The target is thioredoxin domain-containing protein 12 from lice (Phthiraptera).

Target sequence: MGKIESKEKIYWVNDIEKAVLIAGFTKKPVFLMILKSLCPTCKTLEPEYLQDKDFRILSKFFVMARSVDQKSVEELYAVDGHYVPRILFLDSSGKPMEEFYNSTAKKPEAKYFYPQAEEVVGSMRNVLYHFYSTTKNEE

Starting nanobody, numbered sequentially along the chain: QVQLVESGGGLVQPRGSLRLSCAASGFTLSNFLVSWYRQAPGKEREMVSTIIVNVGLTNYSDSVKGRFTISRDNAKNTVYLHMNSLKPEDTAVYYCNARNRSLDPWGQGTQVTVSS

A model of the two together, with the target as the first chain:
């Protein structure tokens, strides 16, 4: 195993309306991460997600959207509350796919909070499987 | 024992084609992310293409998009990289990697050399 790492970068879209437009053109789901700049938990967790190799690979199959201190986004996507960080998934038309939340959440009132990268990766895989459930993917 | 074996590399002329194989033994690829990476001398290893095996979804780096195709053959437990319109810049050792949360095996690599 070589020690040379890939220089893969995640291209973040900071404007949700632009992210939804791109998602429509590319027929991809949207990964939406809602953060605040004065959020210690966000500062701890975001780097842990970004360092996860599976997260980085799977991100290529989403439009990656990131909101920081954007009140309109925080309110529009307040599915179960206003806490941060929140991770939601939107379909290619920008509609929240609310059924994709952290299934291991200990608190039912914070379903879109992910304390570990593994849980985020699990939801990302489930979203992608959903998008291709109507195509022929024989296994 | 968990193993990935790459094959199909070789010397080819520009605008030529090659098909690389990544065969898995000791485990089934169906629940894995399979990626091809390449590393040219003196450069960092870079991801070339990825397939989510159980759904068949594929992605390509900008440098190979439109020229390379990744595919799977579940019956042979193998992932392929079909490389077309090869350029000298594609010269590298090509590595196959399979990932899930438990395993992260790598192949030993196969050399592709595009001469002019």
């Amino acid at each position: 195993m070589g020690k040379i790492e890939s220089k893969e970068k995640i291209y973040w879209v900071n404007d949700i309306e632009k992210a939804v437009l791109i998602a429509g053109f590319t027929k991809k789901p949207v990964f939406l991460m809602i953060l605040k700049s004065l959020c210690p938990t966000c500062k701890t967790l975001e780097p842990e997600y970004l360092q996860d190799k599976d997260f980085r690979i799977l991100s290529k199959f989403f439009v990656m959207a990131r909101s920081v201190d954007q009140k309109s986004v925080e309110e529009l996507y307040a599915v179960d509350g206003h806490y941060v960080p929140r991770i939601l998934f939107l379909d290619s038309s920008g509609k929240p796919m609310e059924e994709f939340y952290n299934s291991t959440a200990k608190k039912p009132e914070a379903k879109y909070f992910y304390p570990q990268a593994e849980e985020v990766v699990g939801s990302m895989r489930n979203v992608l499987y959903h998008f291709y459930s109507t195509t022929k993917n024989e296994e | 024992q968990v193993q990935l074996v790459e094959s199909g590399g070789g010397l080819v002329q520009p605008r030529g084609s090659l098909r690389l194989s990544c065969a898995a033994s000791g485990f089934t690829l169906s629940n894995f992310l399979v990626s091809w990476y390449r590393q040219a001398p003196g450069k960092e290893r870079e991801m070339v293409s990825t397939i989510i095996v159980n759904v068949g979804l594929t992605n390509y780096s900008d440098s190979v998009k439109g020229r390379f195709t990744i595919s799977r053959d579940n019956a042979k437990n193998t992932v392929y990289l079909h490389m077309n319109s090869l350029k000298p810049e594609d010269t590298a050792v090509y590595y196959c990697n399979a990932r899930n949360r438990s395993l992260d095996p790598w192949g030993q690599g196969t050399q592709v050399t595009v001469s002019s």

All structures and binding changes here are computational predictions, not measurements.

## Trial 1: Position 33

The starting design is the first template. Its CDR1 residue Leu33, which rests against target Ile57 and Leu58, changes to Phe. Computed binding goes down sharply. The ring keeps those partners and reaches target Arg125, but the binder shifts and its Arg101 loses salt bridges to target Asp52 and Asp54. The extra bulk probably cannot fit without moving the nanobody.

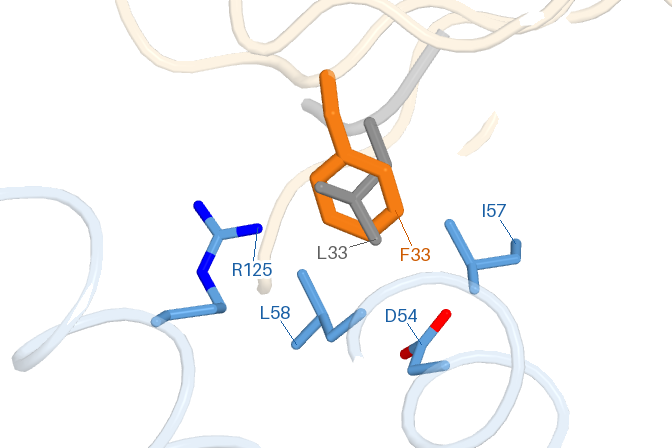
Leu33 to Phe, with the old side chain gray, the new one orange, and target Ile57, Leu58 and Arg125 blue. Only one of the repeated predictions is pictured each time, with dashes for its possible hydrogen bonds; the description keeps to bonds found in a majority of the models.

## Trial 2: Position 59

Asn59 to Lys alters a CDR2 residue lying against target Lys60 and Phe61. The variant scores far below the template. It has no reliable docking position, perhaps because the new positive charge is repelled by target Lys60.

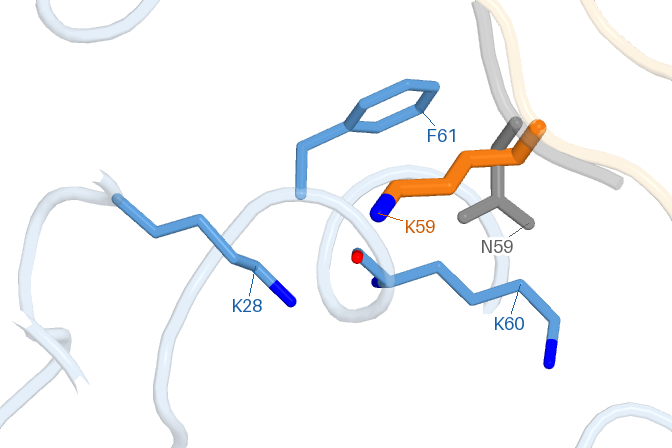
Asn59 to Lys, with target Lys60 and Phe61.

## Trial 3: Position 56

Gly56 to His adds a side chain where CDR2 has no consistent target contact. It underperforms in silico. Histidine finds no steady partner either, while binder Arg101 trades its salt bridges with target Asp52 and Asp54 for Glu118. Local contacts do not explain the loss, though the loop may need glycine's flexibility.

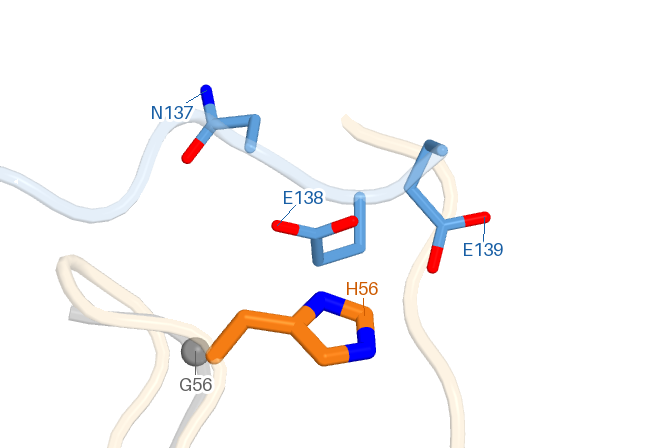
Gly56 to His, with target Asn137, Glu138 and Glu139.

## Trial 4: Positions 57 and 100

Leu57 to Pro in CDR2 comes with Asn100 to Thr in CDR3. The leucine sits against target Phe61 and Tyr132, and the asparagine grazes target Asp54. The pair scores above the template and replaces it. Proline keeps the aromatic partners, threonine brushes target Arg125, and binder Arg101 loses its bridge to target Asp52. These contacts offer no clear explanation, and neither replacement can be credited alone.

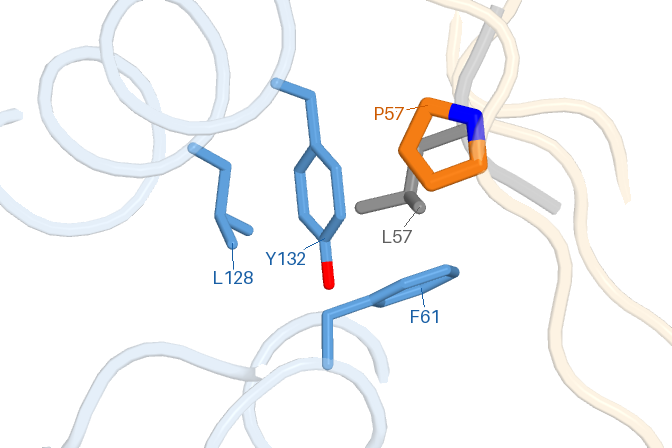
Leu57 to Pro, with target Phe61, Leu128 and Tyr132.

## Trial 5: Position 50

Thr50 to Trp enlarges a CDR2 residue touching target Phe61. Computed binding goes down steeply. The nanobody can no longer be placed with confidence, suggesting that there is too little room here for an indole ring.

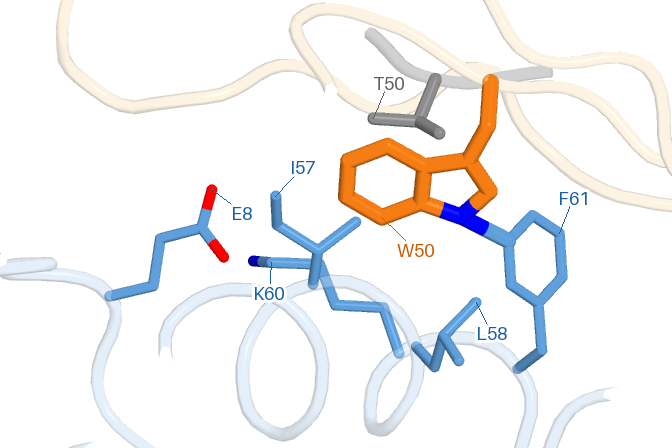
Thr50 to Trp, with target Ile57, Lys60 and Phe61.

## Trial 6: Position 99

Arg99 to Ser removes a CDR3 salt bridge to target Asp54. The variant outperforms the template in silico and is carried forward. Serine hydrogen-bonds to target Asp54 and Arg125, and its backbone also engages Arg125. Elsewhere, target Lys53 gains a hydrogen bond with binder Asn97 and a salt bridge with binder Asp104, while binder Thr50 meets target Ile57. A small, neutral side chain probably lets the loop settle between the target's positive charges.

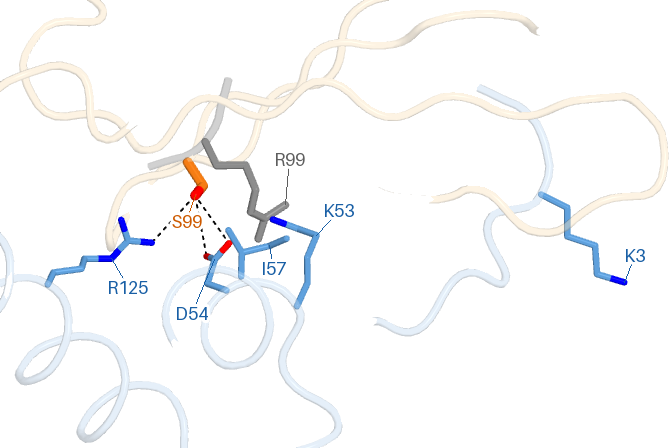
Arg99 to Ser, with target Lys53, Asp54 and Arg125.

## Trial 7: Position 99 again

Ser99 to Asp puts an acid in place of the serine bonded to target Asp54 and Arg125. This design scores far below the template. No dependable binding arrangement emerges. Repulsion from target Asp54 plausibly outweighs any attraction to the basic residues nearby.

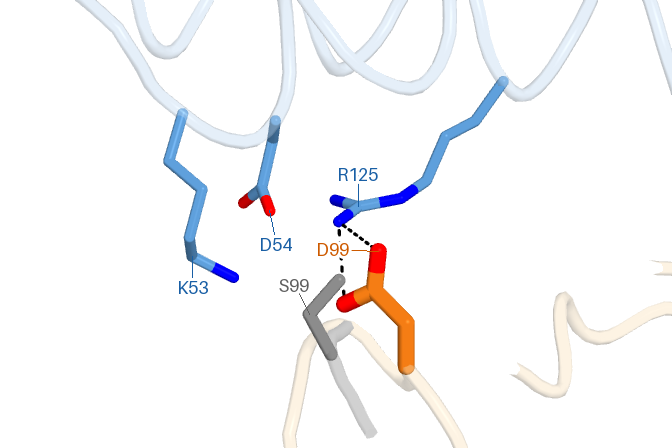
Ser99 to Asp, with target Lys53, Asp54 and Arg125.

## Trial 8: Positions 97 and 99

Asn97 to Leu and Ser99 to Asn change CDR3 residues that hydrogen-bond to the target, the first to Lys53 and the second to Asp54 and Arg125. Together they underperform badly in silico. The binder moves, with Leu97 against target Arg125 and Asn99 bonding to that arginine's backbone and touching target Tyr129. Losing the earlier polar network is a likely cause, though the two replacements cannot be separated.

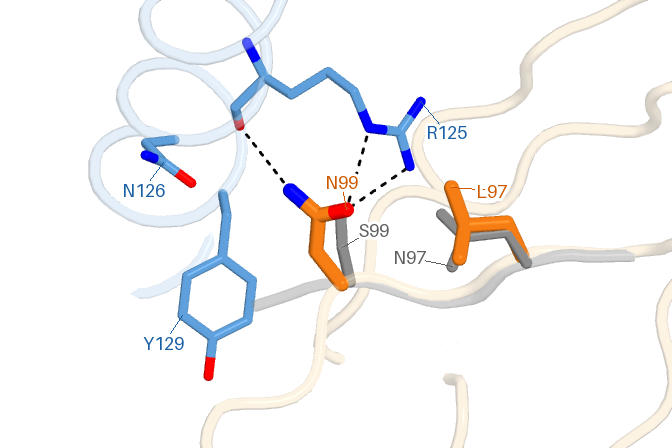
Asn97 to Leu and Ser99 to Asn, with the old binder overlaid on the new pose beside target Arg125, Asn126 and Tyr129.

## Trial 9: Position 101

Arg101 to Lys keeps the charge of a CDR3 residue that now only skims target Glu118, Gly122 and Arg125. Computed binding is essentially unchanged, and the template stays. Lysine just brushes target Arg125, so neither side chain seems to contribute much in this setting.

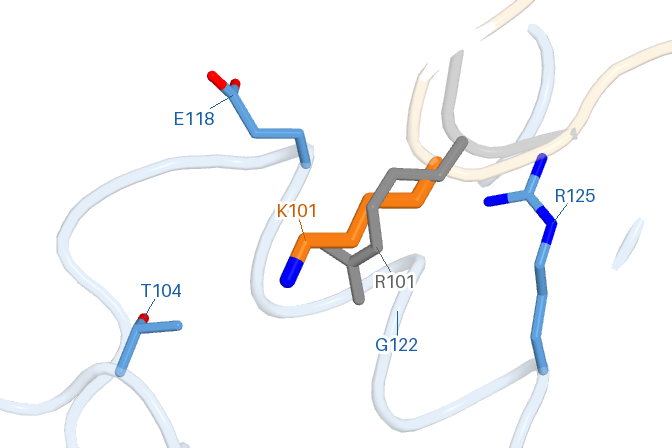
Arg101 to Lys, with target Glu118, Gly122 and Arg125.

## Trial 10: Position 52

In CDR2, Ile52 to Phe replaces a side chain nestled against target Phe61 and Leu128. The result scores below the template. The ring keeps target Leu128 and reaches Arg125 and Tyr129, but leaves Phe61. Isoleucine's compact shape apparently suits this hydrophobic patch better.

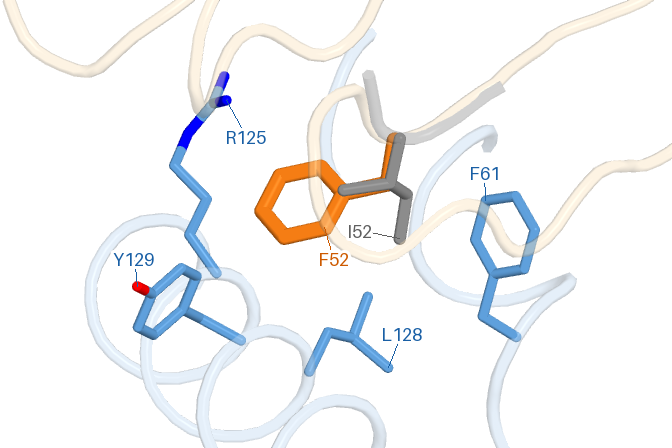
Ile52 to Phe, with target Phe61, Arg125, Leu128 and Tyr129.

## Trial 11: Positions 33 and 50

Leu33 to Trp is combined with Thr50 to Lys. Both original residues touch target Ile57, with the leucine also on target Leu58 and the threonine on target Phe61. Computed binding goes down by a wide margin. No convincing complex forms. Crowding is plausible, since a larger residue at either position has already fared poorly, and burying lysine's charge could add to the cost.

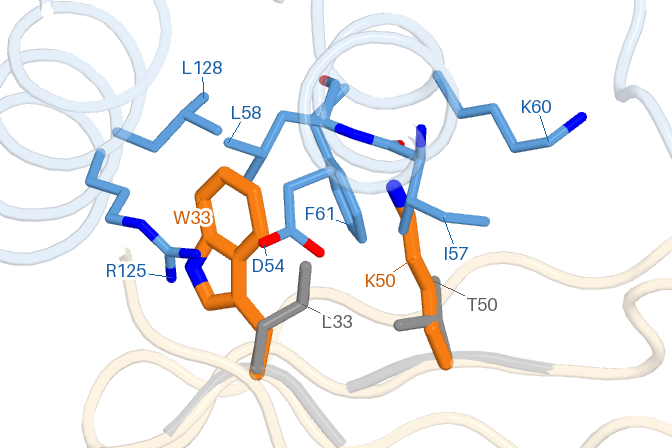
Leu33 to Trp and Thr50 to Lys, overlaid on the earlier pose beside target Ile57, Leu58 and Phe61.

## Trial 12: Position 100

Thr100 to Ser trims a methyl group from a CDR3 residue in glancing contact with target Arg125. It scores about level with the template and is not kept. Serine makes the same light contact, and target Tyr129 gains contacts with binder Asn31 and Ile52. The methyl appears dispensable.

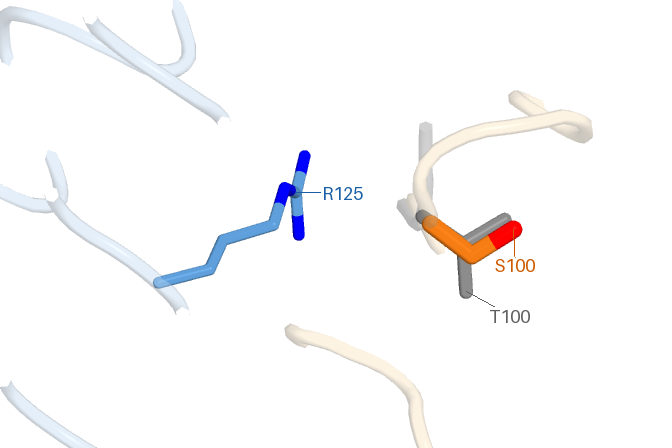
Thr100 to Ser, with target Arg125.

## Trial 13: Position 32

Phe32 to Ala removes a CDR1 ring with no lasting target contact. Computed binding goes up, and this becomes the template. Alanine only grazes target Tyr129, but that tyrosine gains a backbone hydrogen bond from binder Asn31 and contact with binder Ile52, while losing binder Asn54. Binder Arg101 also hydrogen-bonds to target Asn126. The benefit is probably indirect, through loop adjustment, although similar Tyr129 contacts bring no gain in trial 12.

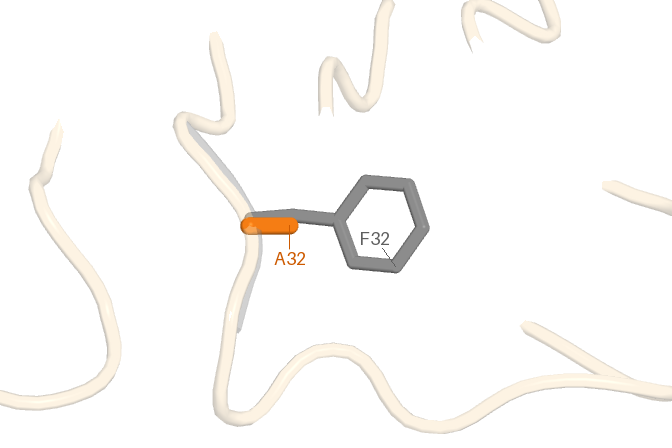
Phe32 to Ala, with no target residue near enough to draw.

## Trial 14: Position 57

Pro57 to Leu restores the original CDR2 residue where proline lies against target Phe61 and Tyr132. Computed binding holds roughly steady, so proline stays. Leucine touches the same rings, with gains and losses elsewhere. Either residue seems adequate, which hints that Asn100 to Thr matters more in trial 4, though the surrounding sequence now differs.

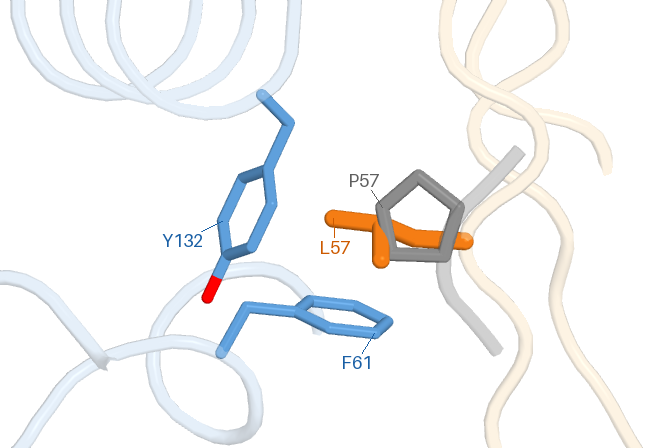
Pro57 to Leu, with target Phe61 and Tyr132.

## Trial 15: Positions 35 and 55

Ser35 to Arg in CDR1 accompanies Val55 to Phe in CDR2. The serine just reaches target Ile57, and the valine leans on target Tyr129 and Tyr132. The variant underperforms severely in silico. Its placement on the target becomes uncertain. A long charged chain beside target Ile57, a ring crowding the tyrosines, or both could be responsible.

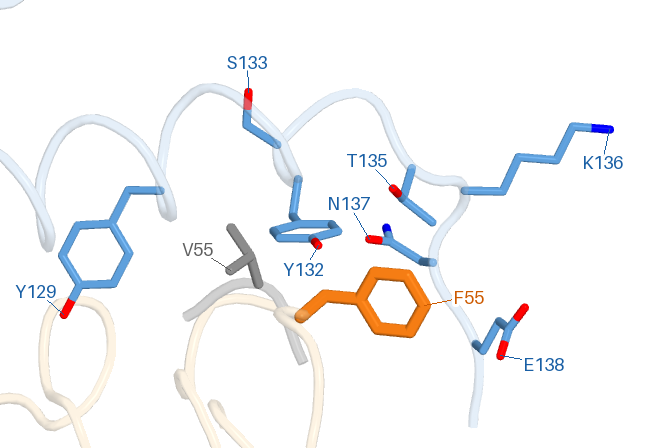
Val55 to Phe, with target Tyr129, Tyr132 and Lys136.

## Trial 16: Positions 55 and 59

Val55 to Ile and Asn59 to Tyr both fall in CDR2, where valine touches target Tyr129 and Tyr132 and asparagine touches target Lys60 and Phe61. The pair scores about the same as the template, which is retained. Both positions keep their partners and Ile55 adds target Leu128, but binder Asn31 and Ile52 lose target Tyr129. The gains and losses may cancel.

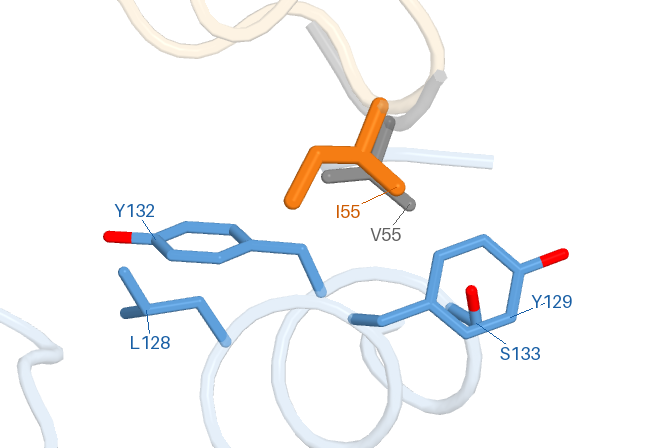
Val55 to Ile, with target Leu128, Tyr129 and Tyr132.

## Trial 17: Positions 57 and 101

Pro57 to Ile is paired with Arg101 to His. The proline contacts target Phe61 and Tyr132, and the arginine hydrogen-bonds to target Asn126. Computed binding goes down. The new isoleucine keeps the aromatic contacts, but histidine has no stable partner, and binder Asn31 and Ile52 let go of target Tyr129. The lost hydrogen bonds may matter, though neither replacement is tested alone.

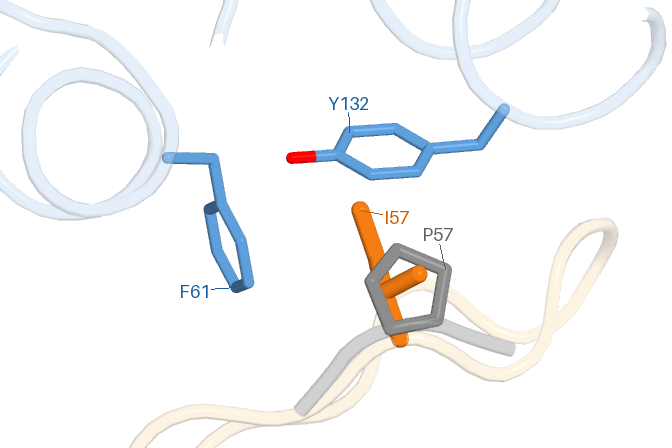
Pro57 to Ile, with target Phe61 and Tyr132.

## Trial 18: Position 33

Leu33 to Ile changes the branching of the CDR1 residue on target Ile57 and Leu58. It performs about equally in silico, and leucine stays. Isoleucine keeps target Leu58 and exchanges Ile57 for Arg125. Size seems to matter more here than exact shape.

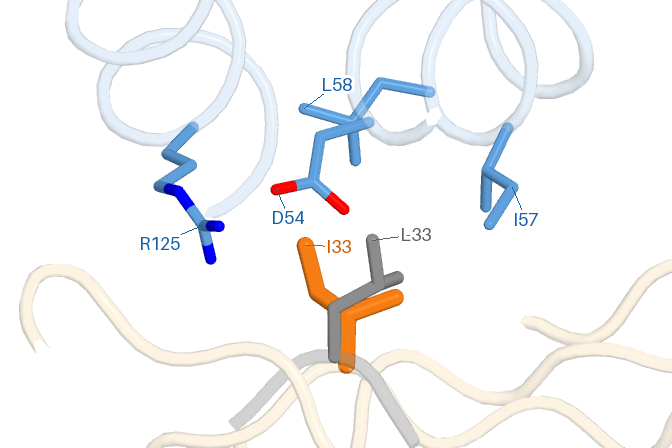
Leu33 to Ile, with target Ile57, Leu58 and Arg125.

## The resulting design

The best design is the template from trial 13, carrying Phe32 to Ala, Leu57 to Pro, Arg99 to Ser and Asn100 to Thr. It scores far above the starting nanobody, and its interface is predicted with confidence.

Final sequence: QVQLVESGGGLVQPRGSLRLSCAASGFTLSNALVSWYRQAPGKEREMVSTIIVNVGPTNYSDSVKGRFTISRDNAKNTVYLHMNSLKPEDTAVYYCNASTRSLDPWGQGTQVTVSS

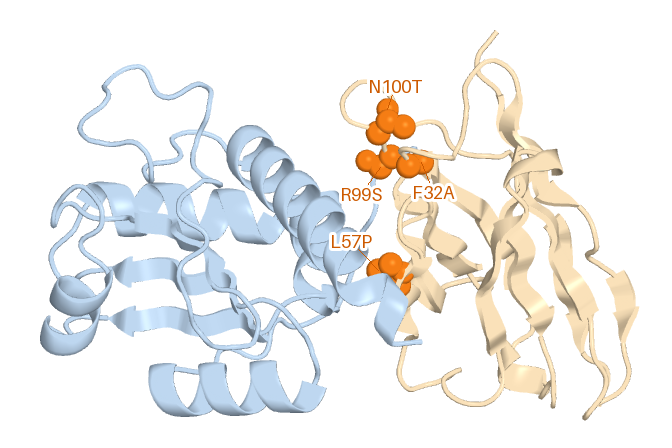
The final complex, with the target pale blue, the binder pale orange and side chains that differ from the start as orange spheres.

## What the predictions favor

The predictions favor modestly sized side chains over the target's helical patch of Ile57, Leu58, Phe61, Leu128, Tyr129 and Tyr132. On the binder, that means Leu or Ile at 33, Thr at 50, Ile at 52, Val at 55 and Pro or Leu at 57. Binder Asn59 covers target Lys60 and Phe61, and Tyr is tolerated there when paired with Ile55.

The target's charged patch of Lys53, Asp54 and Arg125 is best met by a small, neutral hydrogen-bonding residue, Ser99, supported by binder Asn97 and Asp104. Nearby, binder position 100 accepts Thr or Ser, and 101 accepts Arg or, where tested, Lys. At binder position 32, Ala is preferred to Phe despite little direct contact.

The modelled results argue against aromatic bulk at binder positions 33, 50 and 52, Lys at 59, His in place of Gly56, and either Arg or Asp at 99. Even a salt bridge can be worth giving up when a smaller residue allows its neighbors to reach the target.